Nanobody design against ribonuclease P protein component 1

The site on ribonuclease P protein component 1 from Methanomicrobiales poses a problem of mixed chemistry. Its strands and loops place nonpolar side chains close to acids, bases and polar backbone groups. Covering such a surface displaces water from all of them, which is favorable for a nonpolar group but costly for a polar one left without a partner.

The target sequence: MITPGNICRHELIGLKAAVERSTNPSQVGISGIVADETKNMLVIFSGDRLKAVQKKGAVFRMHLPDDTLVRVDGSVLVAQPEKRISMRIRKPR

The starting nanobody: ELQLVESGGGLVQAGGSLTVSCAASGDISRYNYLGWSRQAPGKERELVAEITSSGKISYADTVKGRFTISRDNAKNTLYLQMNSLKPEDTAMYYCAAIRILSSGRAEFHWGQGTQVTVSG

In silico complex, binder last:
């Protein structure tokens, strides 16, 4: 089960996501469905095209499968997806 | 399940041309998005060129004027014609197809890639 506490250890492809804040202001407001993910990038299918967003420097608003909204700092998502999913869970602050 | 297979990659000298193809196992005219991405060694994957269902085409700034995306619906094939190739165009090239279903869910398909190497 994906939760606000474990989203950083979960595969993100298929989740609805929006860029809430970014150090690149042209990317703020990009929203859609996560189509792909690399170490440093989240690729969102937004409107009728793919848009690549740097994870570092961005804050994403994501919908969990149960429609719970979660705000995620993109810096905690920086890793190859397979490595991030296998990481040991660190206690939240 | 739609399968995408890229081909046509290879070694080419700087300044040369190459066409890569993406053969689909099904009807690509039903897809809202067709596109090419590439990933160079040590670099992140980047979007290269795309066609929407309305026929809008866009290119990454790094390839504008040199690359042309096209499709042949009768052959279920997407093409990327690459001219004036540079060593920095060396990468694995991937095609993608995306359809939004009536349910609102997205159907994503990616190919396995074809290697393009530009020497000189």
């Amino acid at each position: 089960m994906i939760t606000p506490g474990n989203i950083c250890r979960h595969e993100l492809i298929g989740l609805k996501a929006a860029v809430e804040r970014s150090t690149n202001p042209s990317q703020v407001g990009i929203s859609g469905i996560v189509a792909d993910e690399t170490k440093n990038m989240l690729v969102i299918f937004s409107g009728d095209r793919l848009k690549a967003v740097q994870k570092k420097g961005a804050v994403f608003r994501m919908h969990l499968p149960d429609d719970t909204l979660v705000r995620v700092d993109g810096s905690v998502l920086v890793a190859q997806p397979e490595k991030r999913i296998s990481m040991r869970i660190r206690k939240p602050r | 399940e739609l399968q995408l297979v890229e081909s046509g990659g290879g070694l080419v000298q700087a300044g040369g041309s190459l066409t890569v193809s993406c053969a689909a196992s099904g009807d690509i005219s039903r897809y809202n998005y067709l596109g090419w991405s590439r990933q160079a060694p040590g670099k992140e994957r980047e979007l290269v060129a795309e066609i929407t269902s309305s026929g809008k085409i866009s290119y990454a700034d790094t390839v504008k004027g040199r690359f042309t995306i096209s499709r042949d619906n009768a052959k279920n094939t997407l093409y990327l014609q690459m001219n004036s190739l540079k060593p920095e165009d060396t990468a694995m090239y991937y095609c993608a197809a995306i359809r939004i279903l009536s349910s609102g869910r997205a159907e994503f398909h990616w190919g396995q890639g074809t290697q393009v190497t530009v020497s000189g």

All structures and binding outcomes here are computed predictions, not measurements. Residues are numbered sequentially along each chain, not by an antibody scheme, and each round alters the best design so far.

1. The substitution is I98L, in the binder's CDR3, and per the model, binding moves downward relative to the starting design. Leucine keeps the size and nonpolar character of isoleucine but moves the branch one carbon away from the backbone. Neither design has a reliable placement on the target, so contacts cannot explain the loss. I98 stays.

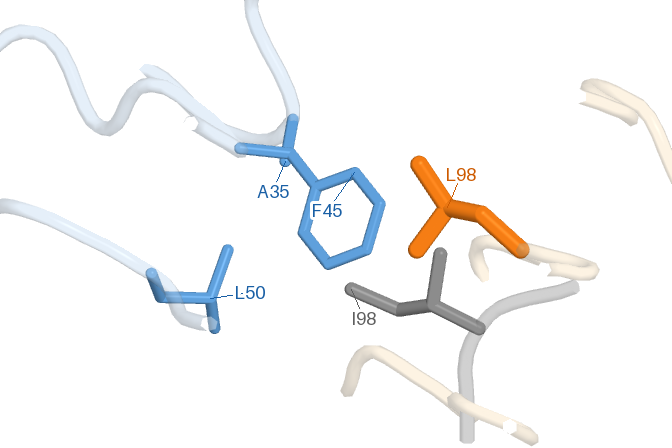
Close-up of I98L with target A35, F45 and L50, showing the old side chain in gray, the new one in orange and the target's residues in blue. Only one of the repeated predictions is pictured each time, with dashes for its possible hydrogen bonds; only those that persist from model to model count as bonds in the text.

2. With Y33Q in CDR1 and E50I in CDR2, the predicted grip on the target loosens. An aromatic ring gives way to a flexible amide, and an acid to a branched hydrocarbon. The complex is uncertain before and after, and the effects of the two substitutions cannot be separated. Both are dropped.

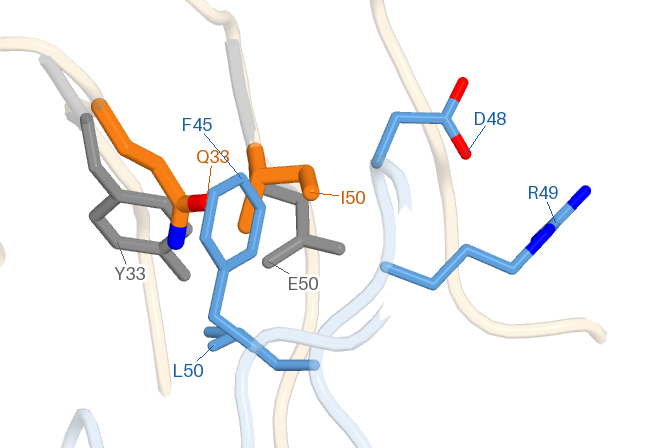
Y33Q and E50I with target F45, D48, R49 and L50, the old binder laid onto the new pose.

3. In simulations of the complex, the G104Q variant is predicted to bind less favorably than the best design so far. Glutamine adds a polar side chain to CDR3 and restricts a backbone that glycine leaves flexible. The loop may need that freedom, but there is no dependable structure to check this against. G104 is retained.

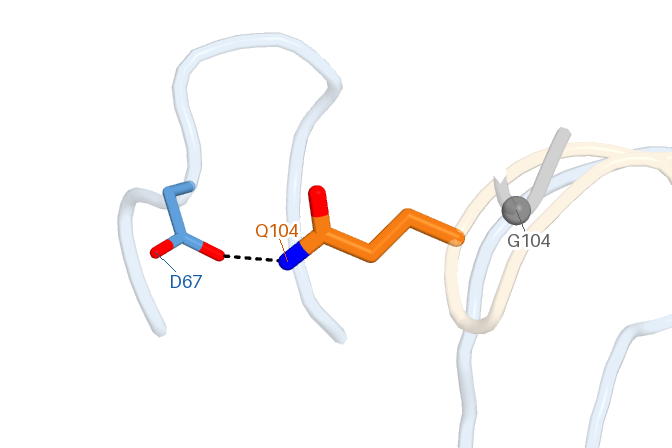
G104Q with target D67, the old binder laid onto the new pose.

4. E50M weakens predicted binding. This time the CDR2 acid is replaced on its own, by a flexible, uncharged side chain of similar reach. The result suggests that the carboxylate is useful, although the binder's placement remains too uncertain to identify a partner for it. The substitution is discarded.

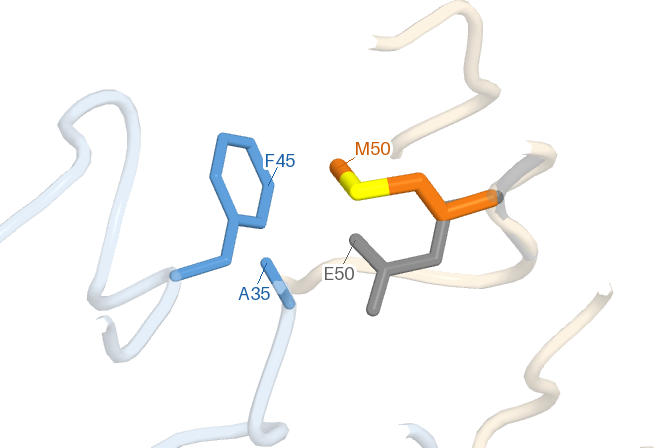
E50M with target A35 and F45, the old binder laid onto the new pose.

5. After I98Y, modelled binding moves downward. Tyrosine brings a large ring and a hydroxyl into CDR3, and neither complex is defined well enough to show what they meet. Since leucine also loses here, the position may prefer the particular shape of isoleucine. The starting design remains the best so far.

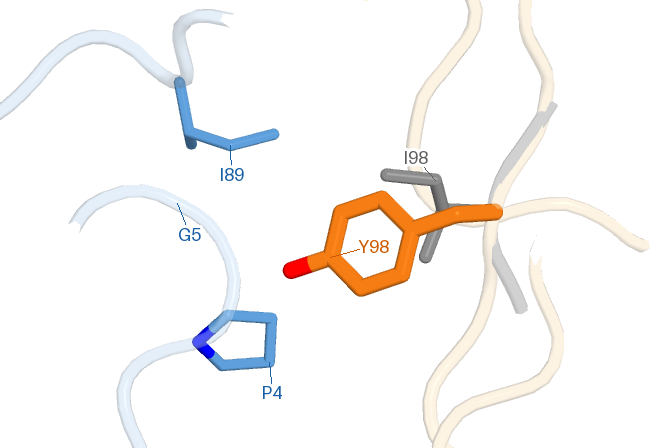
I98Y with target P4, G5 and I89, the old binder laid onto the new pose.

6. With I100L in CDR3, the predicted grip neither tightens nor loosens appreciably. Unlike its parent, the variant does settle into a credible position, with binder L100 resting against target F45. Leucine is a reasonable neighbor for a phenyl ring, but the clearer picture comes without a clear advantage, so I100 stays.

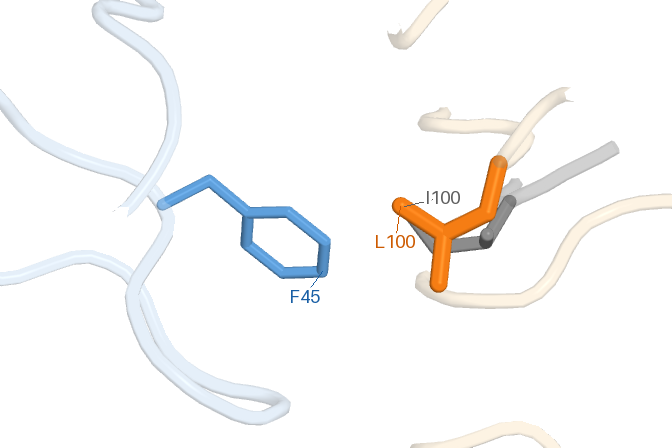
Close-up of I100L with target F45.

7. In simulation, the variant carrying Y33I and I98T is predicted to bind less favorably than the best design so far. CDR1 loses an aromatic ring, while CDR3 keeps a branched side chain but makes it smaller and more polar. No trustworthy contacts are available for either design, and either substitution could be responsible. Neither is kept.

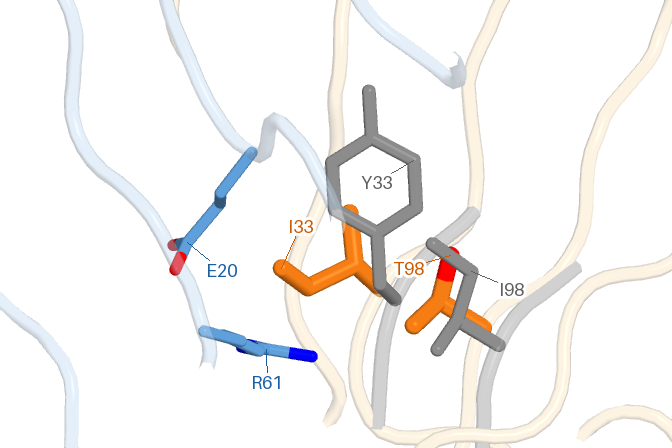
Y33I and I98T with target E20 and R61, the old binder laid onto the new pose.

8. F108V, in CDR3, improves predicted binding. A previously uncertain complex becomes well defined, with binder V108 nestled against target I13 and A35. These aliphatic side chains plausibly offer room for a compact valine, whereas a phenyl ring may hold the surfaces apart. F108V is carried forward.

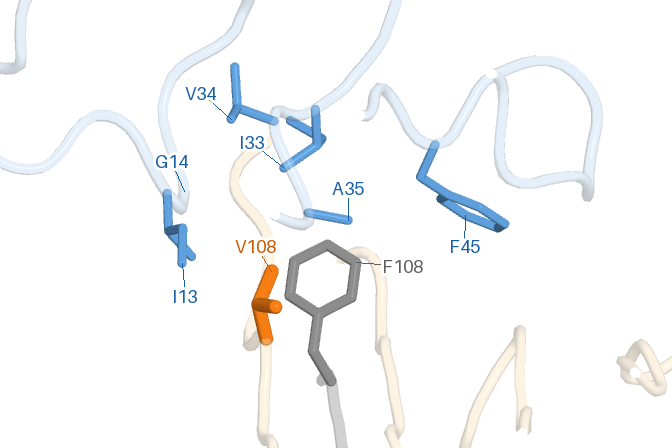
Close-up of F108V with target I13, G14, I33, V34, A35 and F45.

9. Per the model, binding after R105W moves sharply downward. In the best design so far, this CDR3 arginine lies against target P65 and donates a hydrogen bond to its backbone. With tryptophan, the binder as a whole no longer has a reliable placement. A rigid indole probably cannot reproduce the reach and bonding geometry of arginine. R105 stays.

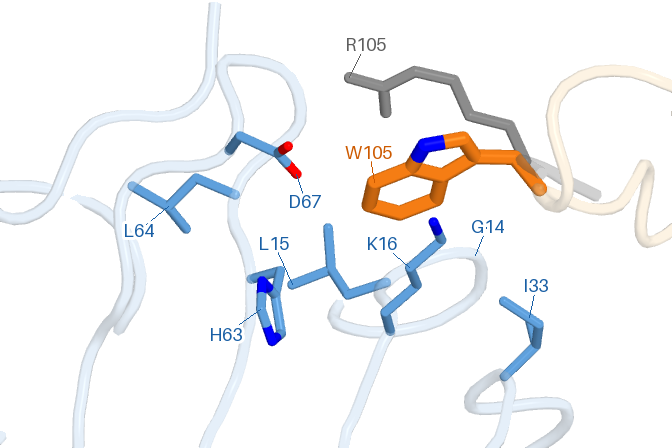
Close-up of R105W with target G14, L15, K16, I33, H63, L64 and D67.

10. With T52S in CDR2, the predicted grip tightens. Serine touches target D48 just as threonine does, while elsewhere binder framework residue R45 loses its packing against target D36. These contacts do not explain the gain, though removing a methyl group may ease the fit beside the target loop. T52S joins F108V.

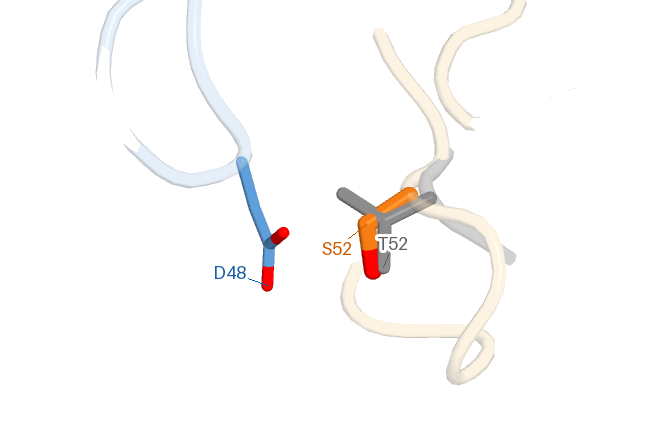
Close-up of T52S with target D48.

11. In simulations, the E50L variant is computed to bind far less favorably than the best design so far. Binder E50 lies along target R49, forms a salt bridge with it and accepts a hydrogen bond from the backbone of target L50. Leucine can make neither polar interaction, and the variant finds no convincing position on the target. A need for the carboxylate would also fit the earlier losses with methionine and with the pair containing E50I. E50 is retained.

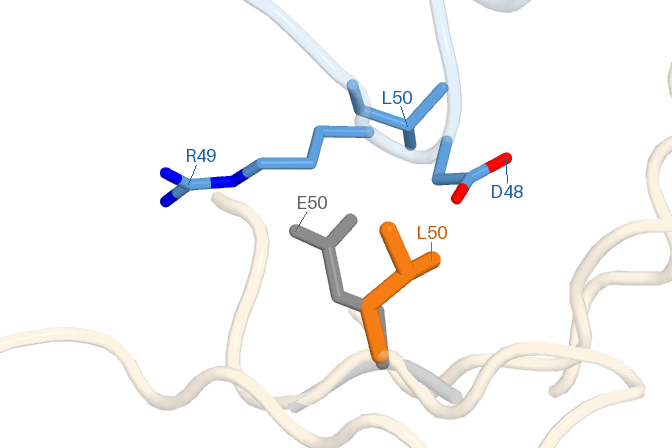
E50L with target D48, R49 and L50, the variant laid onto the earlier design's pose.

12. R105L weakens predicted binding. The hydrogen bond from binder R105 to the backbone of target P65 disappears, and leucine makes no lasting contact in its place. Both an aromatic and a smaller aliphatic replacement now lose, which suggests that the long polar side chain matters and that bulk is not the only problem with tryptophan. Arginine stays.

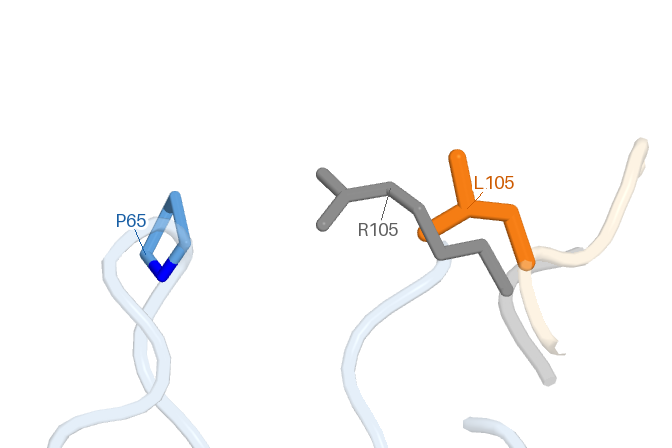
Close-up of R105L with target P65.

13. After A106G in CDR3, modelled binding moves upward. Alanine leans against target I33, whereas glycine gives up that contact and forms a main-chain hydrogen bond with the backbone of target G14. Removing the methyl group likely lets the loop approach or turn enough to pair the two backbones. A106G is carried forward with T52S and F108V.

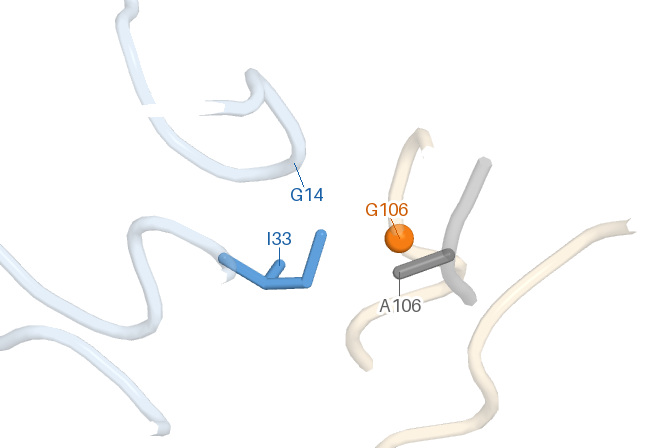
Close-up of A106G with target G14 and I33.

14. With Y33W in CDR1 and S52P in CDR2, the predicted grip tightens. Binder W33 covers target F45 and L50, as the tyrosine does, and binder P52 keeps the contact with target D48. New hydrogen bonds appear nearby, from binder S54 to target D48 and between the backbone of binder K56 and target R49. The larger ring may bury more nonpolar surface, and proline may hold CDR2 in a shape suited to those bonds, but neither substitution is tested alone. Both are kept.

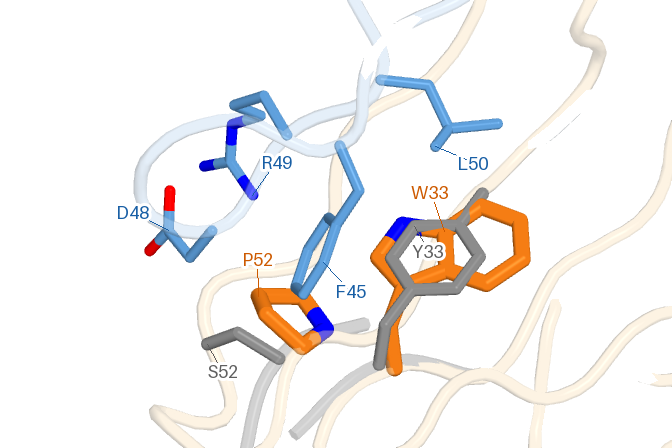
Close-up of Y33W and S52P with target F45, D48, R49 and L50.

15. In simulation, the G106I variant is predicted to bind far less favorably than the best design so far. Isoleucine reaches target I33 and F45, but the backbone bond to target G14 is gone. Packing is also lost between binder N32 and target F45, binder E44 and target T38, and binder R105 and target P65. The side chain seems to act as a wedge, gaining local contact while disturbing the wider interface, which agrees with the advantage of glycine over alanine. G106 stays.

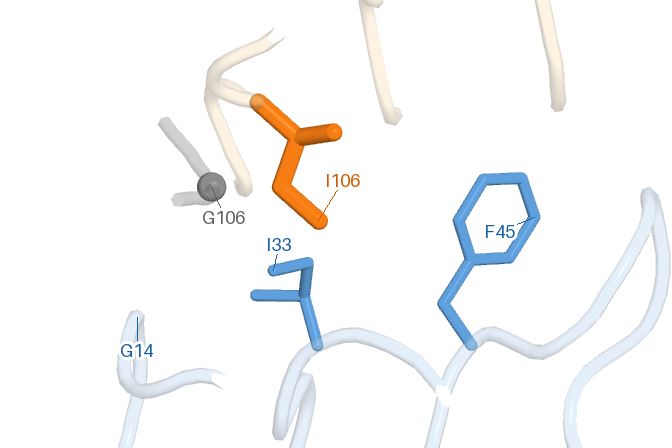
Close-up of G106I with target G14, I33 and F45.

16. N32V, in CDR1, has essentially no effect on predicted binding. Asparagine and valine both sit against target F45, so this contact appears neither to require the amide nor to benefit from a nonpolar group of similar size. The substitution is not adopted.

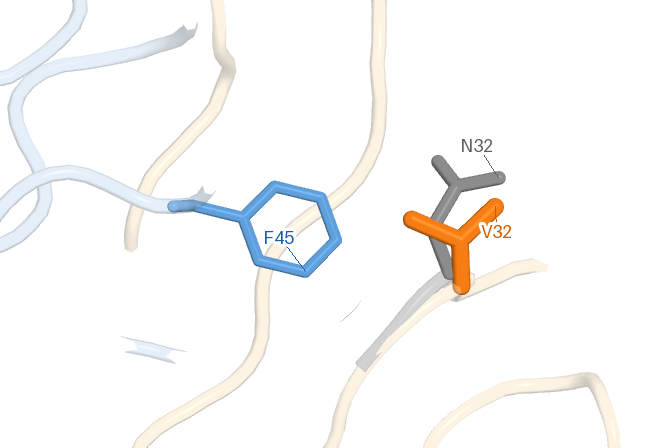
Close-up of N32V with target F45.

The best design overall comes from round 14 and differs from the start by Y33W, T52P (by way of serine), A106G and F108V. Its predicted binding is far better than that of the starting nanobody, and its interface is modelled with confidence.

Its sequence: ELQLVESGGGLVQAGGSLTVSCAASGDISRYNWLGWSRQAPGKERELVAEIPSSGKISYADTVKGRFTISRDNAKNTLYLQMNSLKPEDTAMYYCAAIRILSSGRGEVHWGQGTQVTVSG

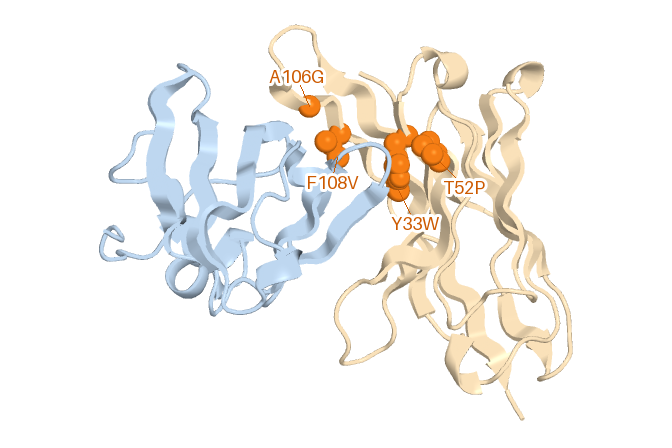
The whole final complex, with the target in pale blue, the binder in pale orange and the side chains that differ from the start as orange spheres.

The predictions favor a binder that covers the target's nonpolar surface with side chains of fitting size. Binder N32, W33, I98 and I100 gather around target F45, while W33 and framework L47 cover target L50. An aromatic residue at binder position 33 looks preferable, although it is only ever changed alongside another position. Isoleucine fares best among the residues tried at 98, while positions 32 and 100 tolerate valine and leucine respectively. At 108, facing target I13 and A35, compact valine is favored over phenylalanine.

Around that surface, the predictions favor polar partners for the target's charges and backbone. The best supported are binder E50 for target R49 and the L50 backbone, binder G106 for the target G14 backbone, and binder R105 beside target P65, although this last pair shows only packing in the final model. Proline at binder position 52, introduced together with W33, accompanies further CDR2 hydrogen bonds to target D48 and R49. The binder's framework also takes part, through positions no round tests: E44 hydrogen bonds to target T38 and N40, R45 forms a salt bridge with target D36, and W110 bonds to the backbone of target A35.

The changes to avoid, on these predictions, are hydrophobic replacements for binder E50 or R105, a side chain at 106 and, with less structural support, glutamine at 104. Extra nonpolar contact is not expected to help where it costs a salt bridge or keeps the two backbones apart.